Mutations in a nanobody designed against SsrA-binding protein

The target, bacterial SsrA-binding protein: MVGRALEPSIQSISKNRKAHMRFTVLEAFEAGIVLKGFEVKSLRDGKVSLEEGVVRIDRGEAFLMNVHIPPYKHISHNVEYEPTRTRKLLMHREQINKISAQAQAKGLALFPLELYFKNGRAKVAVGMGKGKKAQDQREDIKKRDAEREIRRI

The starting nanobody: EVQLVESGGGLVQPGGSLRLSCAASGRTSGILAMAWYRQAPGKGRELVAGIIGGKISLYADSVKGRFTISRDNAKNTLYLQMNSLRPEDTAVYYCAASYQWLPILDLNREEVYDYWGQGTLVTVSS

In silico complex, binder last:
């Protein structure tokens, strides 16, 4: 076993294949993720897309949004489950505060890069970076700043 | 445009420790992934440990628990703390860097790294 003898507890689940096209990634962090038990089982099937995912910090907590995890087995008709439900990310509060301040000061986006199991626990690699199209940031800046703020004297 | 310079290699007894450093210079802003690779005489180059961003790390099974990779972004320096050294750790140790974010398992793919150092020799012998 040569060259591929890696620590045995890591299993990649899903990668954000469009991240490098959408963003210039400046930094990356590891977070845990709060999942329902059947969501953990669904992840092992590997049918999760991160490409529409967004990370948001709200009131000192981090959340993963817009990530579709399909229901485990399609038989449970009576279980109410939103496959794209918002999920809490697990990081130390001090780390969340630093990331939030850094992202806000530099106008950076937060987004999922990779989902993997590490030591039996689901982990999310979270990227921080600039959008290459900068569409949401550009629209916010242009609509608010350029025509009204400058000229309201 | 990035230059990587390893240091801290040397001769050490089995069970001993060394700390390797890799100083990055040039256009170091935007380096997202770094790694230590090693090559023993007559063998291929293999991953020792890699790191993405702040603390996303991967280790070769043979060094897990003994070696610790870390990165000081302010100093543009990558470290490898090597404890409980064994004769089979004898190799030239190379620093590598990539501007691209890498999936965690891609740290073990030599072709993804844009820059390599010249290496530092570690010899573990009585």

The site combined target strands, including Val25 to Glu30 and Leu113 to Lys118, with a segment near the amino terminus. The nanobody set CDR1 against target Val25, CDR2 against Leu6, Glu7 and Ala28 to Glu30, and CDR3 mainly against Ile10, Lys15, Leu113, Glu114 and Tyr116. Numbering is sequential along each chain and follows no antibody scheme.

All structures and binding outcomes here were predicted by computation, and none came from an assay. In each round a script mutated the parent, meaning the best design up to that point.

1. G53R and L58K together made the nanobody far less likely to bind, by the model. In the parent's CDR2, Gly53 grazed target Glu27 and Ala28, and Leu58 rested against target Leu6 and Glu7. The variant could not be placed reliably. Arginine may have lacked room where glycine had been, and lysine may have suited a leucine neighbour poorly, but the effects could not be separated. The parent was kept.

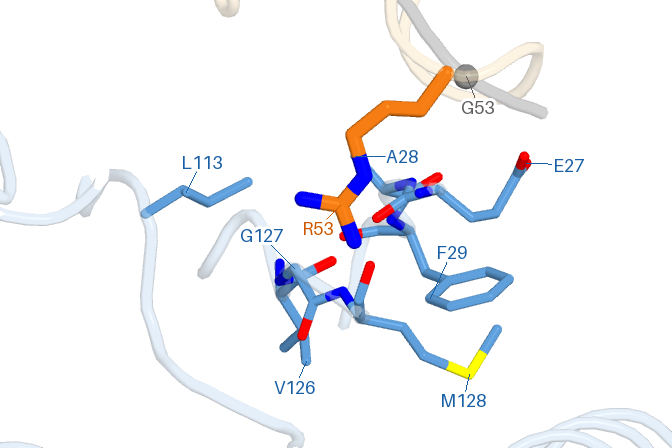
G53R laid onto the parent's pose near target Glu27, Ala28 and Leu113, with the old residue gray, the new one orange and the target's residues blue. Throughout, dashed lines are the polar contacts of just the one model drawn; the text follows the consensus of the predictions, so the two can differ.

2. With L58E and N108L, computed binding fell steeply, and both were dropped. Binder Leu58 and Asn108, the latter in CDR3, had each leaned on target Leu6. No dependable structure emerged for the variant. One plausible cost was the glutamate, which removed nonpolar surface and would have put a negative charge beside target Glu7.

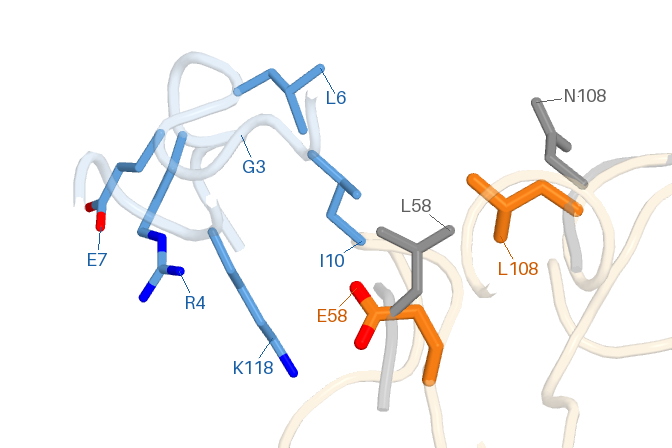
L58E and N108L, shown with target Arg4, Leu6, Glu7 and Ile10.

3. The variant carrying S57T and Y99K scored above the parent and replaced it. In CDR2, Ser57 had only brushed target Glu7 and Lys118, whereas Thr57 hydrogen-bonded to Lys118 through its backbone. Threonine's branched side chain favors an extended backbone and may have steadied this arrangement. CDR3 position 99 made no lasting target contact as either tyrosine or lysine, although an indirect contribution remained possible.

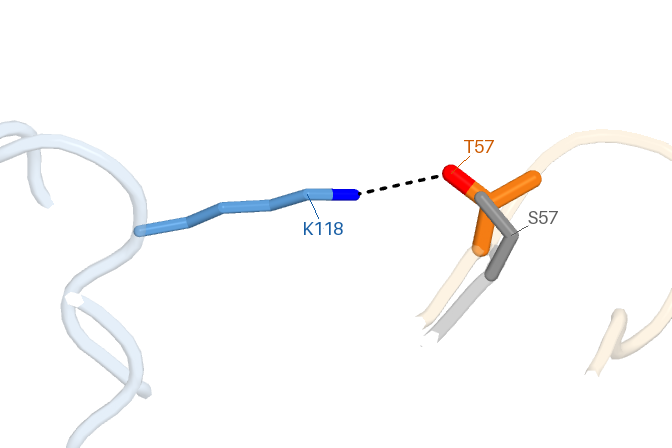
S57T beside target Lys118.

4. W101K with I104V was predicted to bind far more weakly and was discarded. In CDR3, Trp101 had covered target Val25 and Leu113, while Ile104 had lain against target Ile10 and Tyr116, its backbone hydrogen-bonded to Glu114. The variant's position on the target was uncertain. Both mutations reduced the nonpolar surface available to these hydrophobic residues, which may account for the loss.

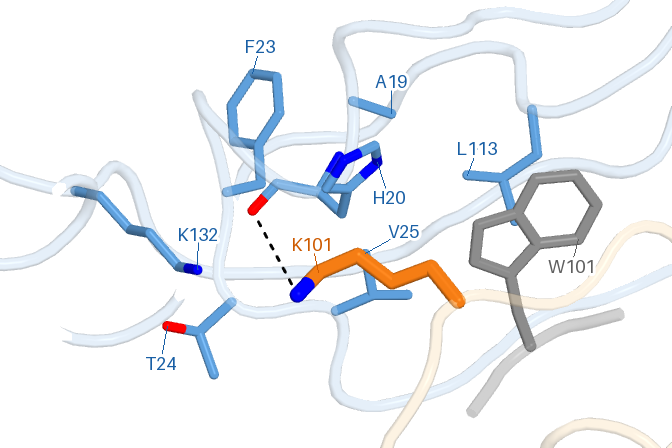
W101K among target His20, Phe23, Val25 and Leu113.

5. Pairing G53R with P103D sent computed binding sharply down, so the parent stayed. Binder Gly53 had made slight contact with target Ala28, and Pro103 in CDR3 had sat against target Lys15. Aspartate might in principle pair with that lysine, but there was no trustworthy structure to show it. Losing proline's rigidity could have loosened the loop, and crowding by arginine was again a candidate.

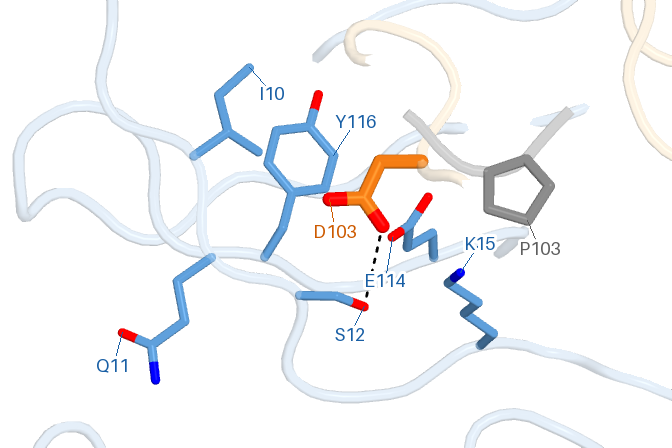
P103D near target Ser12, Lys15 and Glu114.

6. Y59W and I104V scored far below the parent and were not retained. In CDR2, Trp59 made a backbone hydrogen bond with target Glu7, where this parent's Tyr59 had no persistent contact. Val104 kept the partners of Ile104. Elsewhere, binder Trp101 exchanged target Val25 for Ala28 and Ala125, binder Ile56 lost Ala125, and binder Thr57 lost its bond to target Lys118. The cost may have lain in this wider rearrangement.

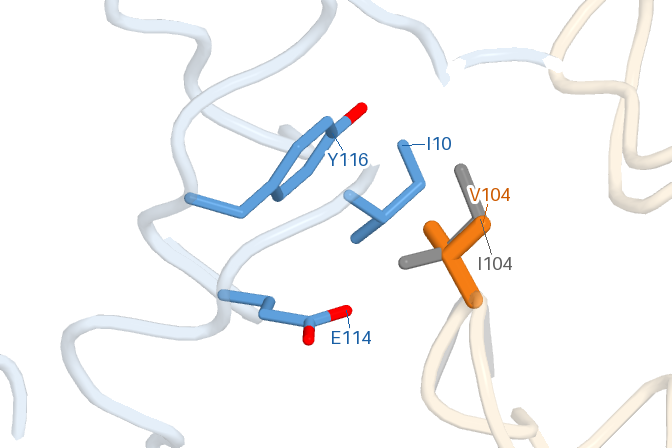
I104V with target Ile10, Glu114 and Tyr116.

7. After I56V and L58F, the model rated binding much less likely, and the parent stood. Binder Ile56 had nestled among target Ala28, Phe29, Glu30 and Ala125, while Leu58 had met target Ile10. Valine may have underfilled the first site and phenylalanine crowded the second, though the modelled complex was too uncertain to confirm either.

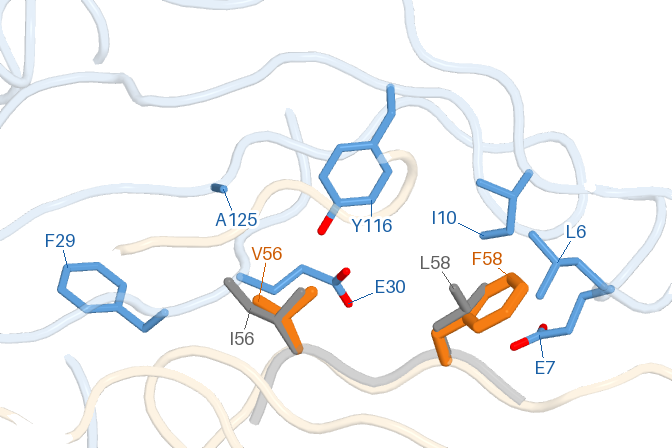
I56V and L58F laid onto the parent's pose, with target Ile10, Phe29, Glu30 and Ala125.

8. L32N with L105G brought a large drop in computed binding and was set aside. Leu32 in CDR1 had pressed against target Val25 and Leu26, but Asn32 held no stable contact. Leu105 in CDR3 had rested on target Ile10, which Gly105 scarcely reached. Each mutation gave up hydrophobic packing, one through a polar side chain and the other through having none, and either could have been costly.

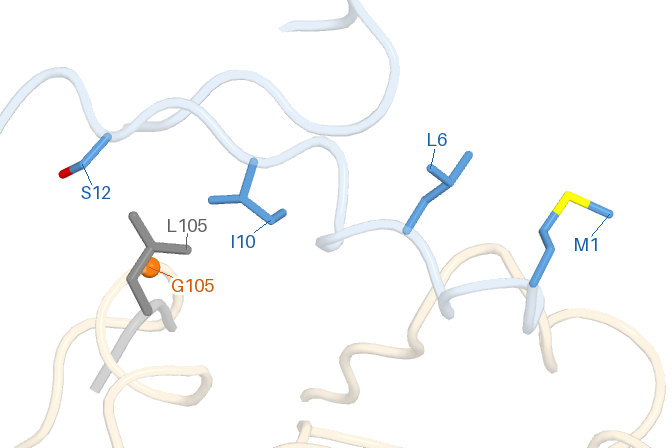
L105G near target Leu6, Ile10 and Ser12.

9. The Q100R and N108L variant was predicted to bind much more weakly than the parent, which was kept. CDR3 position 100 had no regular target partner before or after. Binder Asn108 had lightly touched target Leu6, whereas Leu108 made no lasting contact, and binder Trp101 came away from target Val25. These modest changes did not fully explain so large a loss.

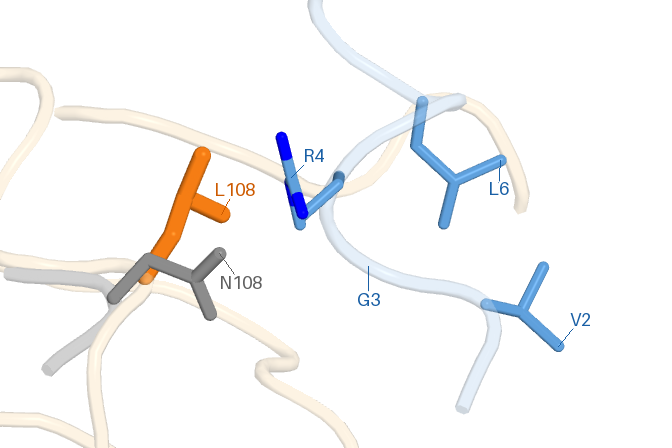
N108L with target Val2, Gly3, Arg4 and Leu6.

10. Computed binding went down with W101S and I104L, and neither was carried forward. Binder Ser101 still reached target Val25 but lacked tryptophan's contact with Leu113. Leu104 preserved the packing against target Ile10 and Tyr116 and the backbone bond to Glu114, and binder Leu32 gained target Glu27. The missing aromatic ring was the more visible cost, although leucine's different shape may also have mattered.

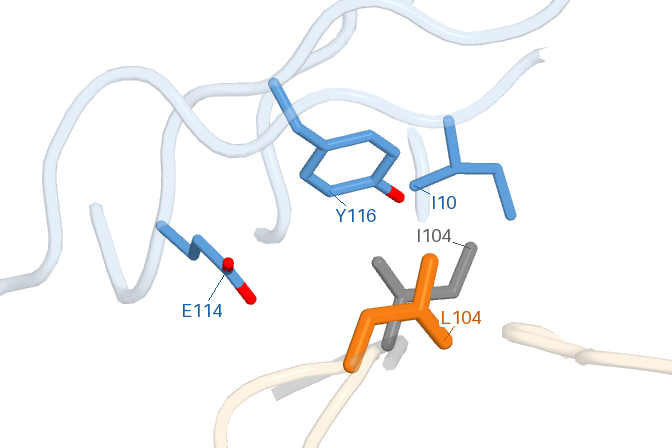
I104L beside target Ile10, Glu114 and Tyr116.

11. I104V combined with N108H scored far below the parent and was rejected. Binder Ile104 had engaged target Ile10, Glu114 and Tyr116, and Asn108 had just reached target Leu6; the new contacts could not be assigned with confidence. Every variant containing Val104 had now fared badly, suggesting a need for the longer side chain, but valine was never tested alone.

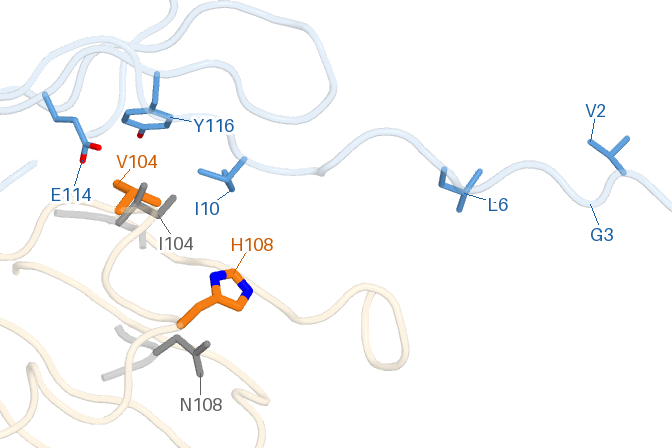
I104V and N108H, shown with target Leu6, Ile10, Glu114 and Tyr116.

12. K55T, on its own, was predicted to bind more tightly and gave the next parent. Lys55 in CDR2 had only skimmed target Gln95. Thr55 instead hydrogen-bonded to the backbone of target Glu30, and binder Leu32 picked up target Glu27. The gain belonged to this mutation, probably because a short side chain held its hydroxyl close to the target strand with little flexibility to lose.

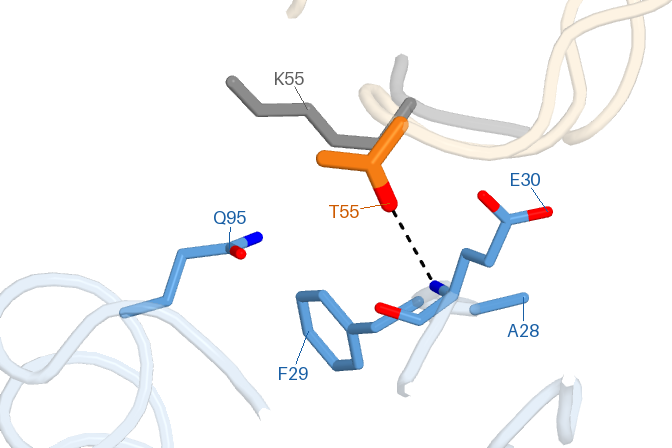
K55T near target Ala28, Phe29, Glu30 and Gln95.

13. L58F and L105F left the nanobody far less likely to bind, by the model, and both leucines stayed. Binder Leu58 had contacted target Leu6, Glu7 and Ile10, of which Phe58 kept only Ile10. Binder position 105 moved from Ile10 to target Gln11 and Ser12, while Ile104 gained packing against target Glu114. The rings apparently fitted less well than leucine, despite being hydrophobic too.

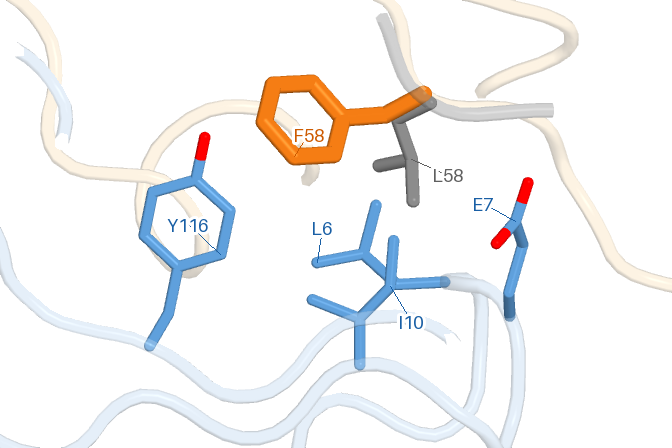
L58F among target Leu6, Glu7, Ile10 and Tyr116.

14. With Q100R and V112S, computed binding was essentially unchanged, and the parent remained. Neither CDR3 position held a steady contact with the target in either design. The apparent tolerance of Arg100 here pointed toward N108L as the likelier source of the loss in round 9, although the parents differed.

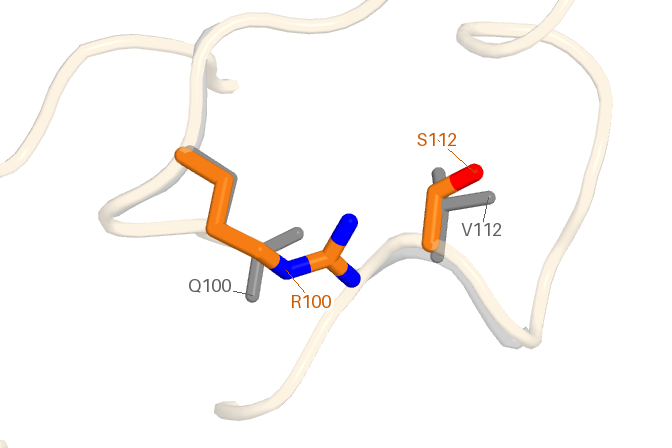
Q100R and V112S, with no target residue close enough to be drawn.

15. L32V and T57I scored below the parent and were dropped. Binder Leu32 had lain against target Val25 and Glu27, but the shorter Val32 only grazed Val25. In this parent, Thr57 bonded to target Lys118 through both backbone and side chain; Ile57, lacking a hydroxyl, kept only the backbone bond. Reduced reach, the lost polar contact or both could explain the decline.

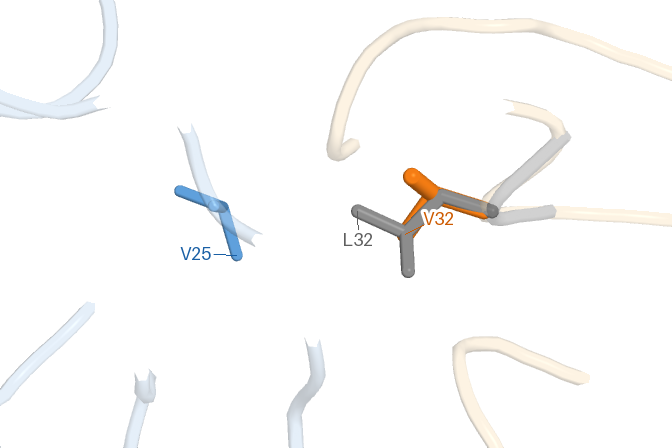
L32V beside target Val25, with the parent laid onto the variant's pose.

16. Predicted binding became far weaker with T57L and L58Y, leaving the parent in place. Leucine removed the binder hydroxyl that had bonded to target Lys118, and tyrosine put a large ring where Leu58 had fitted against target Leu6, Glu7 and Ile10. No reliable binding geometry was found, so the part each played remained conjecture.

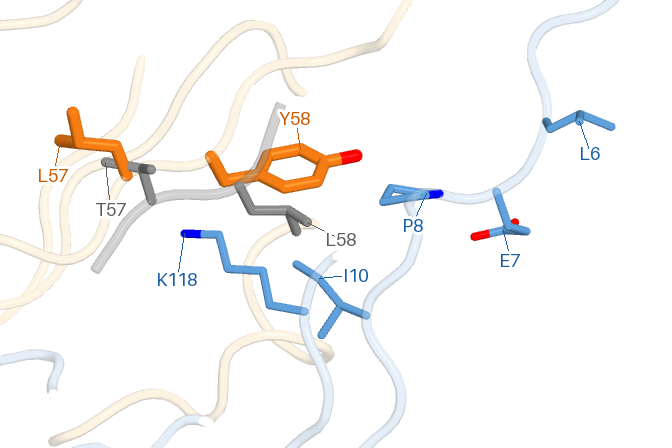
T57L and L58Y near target Leu6, Glu7, Ile10 and Lys118.

17. I52M with V112S raised computed binding, and both were carried forward. In CDR2, Ile52 had hardly reached target Ala28, whereas the longer, more flexible Met52 settled against it. Binder Leu32 shifted from target Glu27 to Leu26. Binder position 112 still had no regular partner, and V112S had been part of the neutral pair in round 14, so methionine was the likelier contributor, though it was not tested alone.

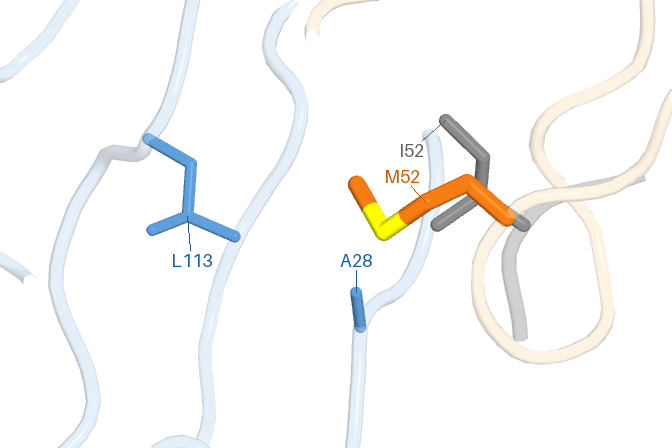
I52M with target Ala28 and Leu113.

18. I56Y and I104K scored far below the parent and were discarded. Binder Tyr56 kept target Phe29 and reached Gln95, but lost Ala28, Glu30 and Ala125. Binder Lys104 merely brushed target Ile10, without the Tyr116 packing or the backbone bond to Glu114. The whole nanobody sat differently, perhaps because a bulky ring and a charge were hard to accommodate where the isoleucines had fitted.

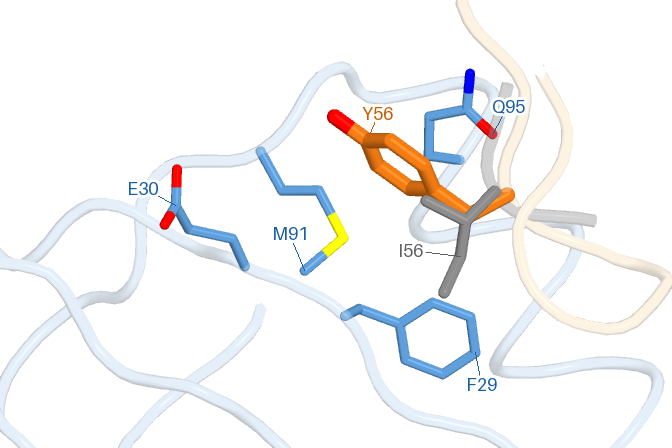
I56Y near target Phe29, Glu30 and Gln95, with the parent laid onto the variant's pose.

The best design overall came from round 17 and carried I52M, K55T, S57T, Y99K and V112S. It scored far above the start, and its interface was predicted with confidence.

Its sequence: EVQLVESGGGLVQPGGSLRLSCAASGRTSGILAMAWYRQAPGKGRELVAGIMGGTITLYADSVKGRFTISRDNAKNTLYLQMNSLRPEDTAVYYCAASKQWLPILDLNREESYDYWGQGTLVTVSS

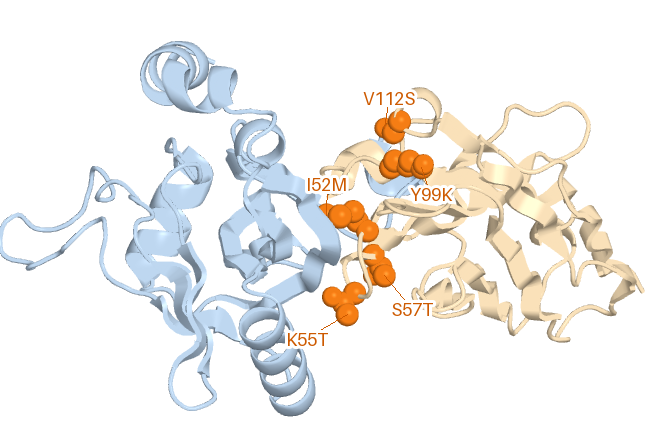
The final complex, with the target pale blue, the nanobody pale orange and the side chains that differ from the start as orange spheres.

The predictions favored a CDR2 that followed the target's surface closely. Binder Met52 packed against target Ala28, Gly54 paired with that residue's backbone, and Ile56 lay among target Ala28 to Glu30 and Ala125. Threonines at binder positions 55 and 57 supplied short polar side chains for the target's Glu30 backbone and Lys118. Further along, binder Tyr59 and Lys64 held target Glu7, the lysine by a salt bridge, while framework Asp61 and Asn73 hydrogen-bonded to target Ala5 and Glu27, respectively.

Around these, the model preferred hydrophobic side chains of particular sizes: leucine at 32 for target Val25 and Leu26, leucine at 58 for Leu6 and Ile10, tryptophan at 101 for Val25 and Leu113, isoleucine at 104 for Ile10 and Tyr116, and leucine at 105 for Ile10. It disfavored binders with charges or rings at 58, arginine at 53, smaller residues at 32, 56, 101, 104 or 105, rings at 56 or 105, lysine at 101 or 104, or the tested replacements of Pro103 and Asn108. Because every loss involved paired mutations, these cautions are firmest where they recurred most, at binder positions 58 and 104.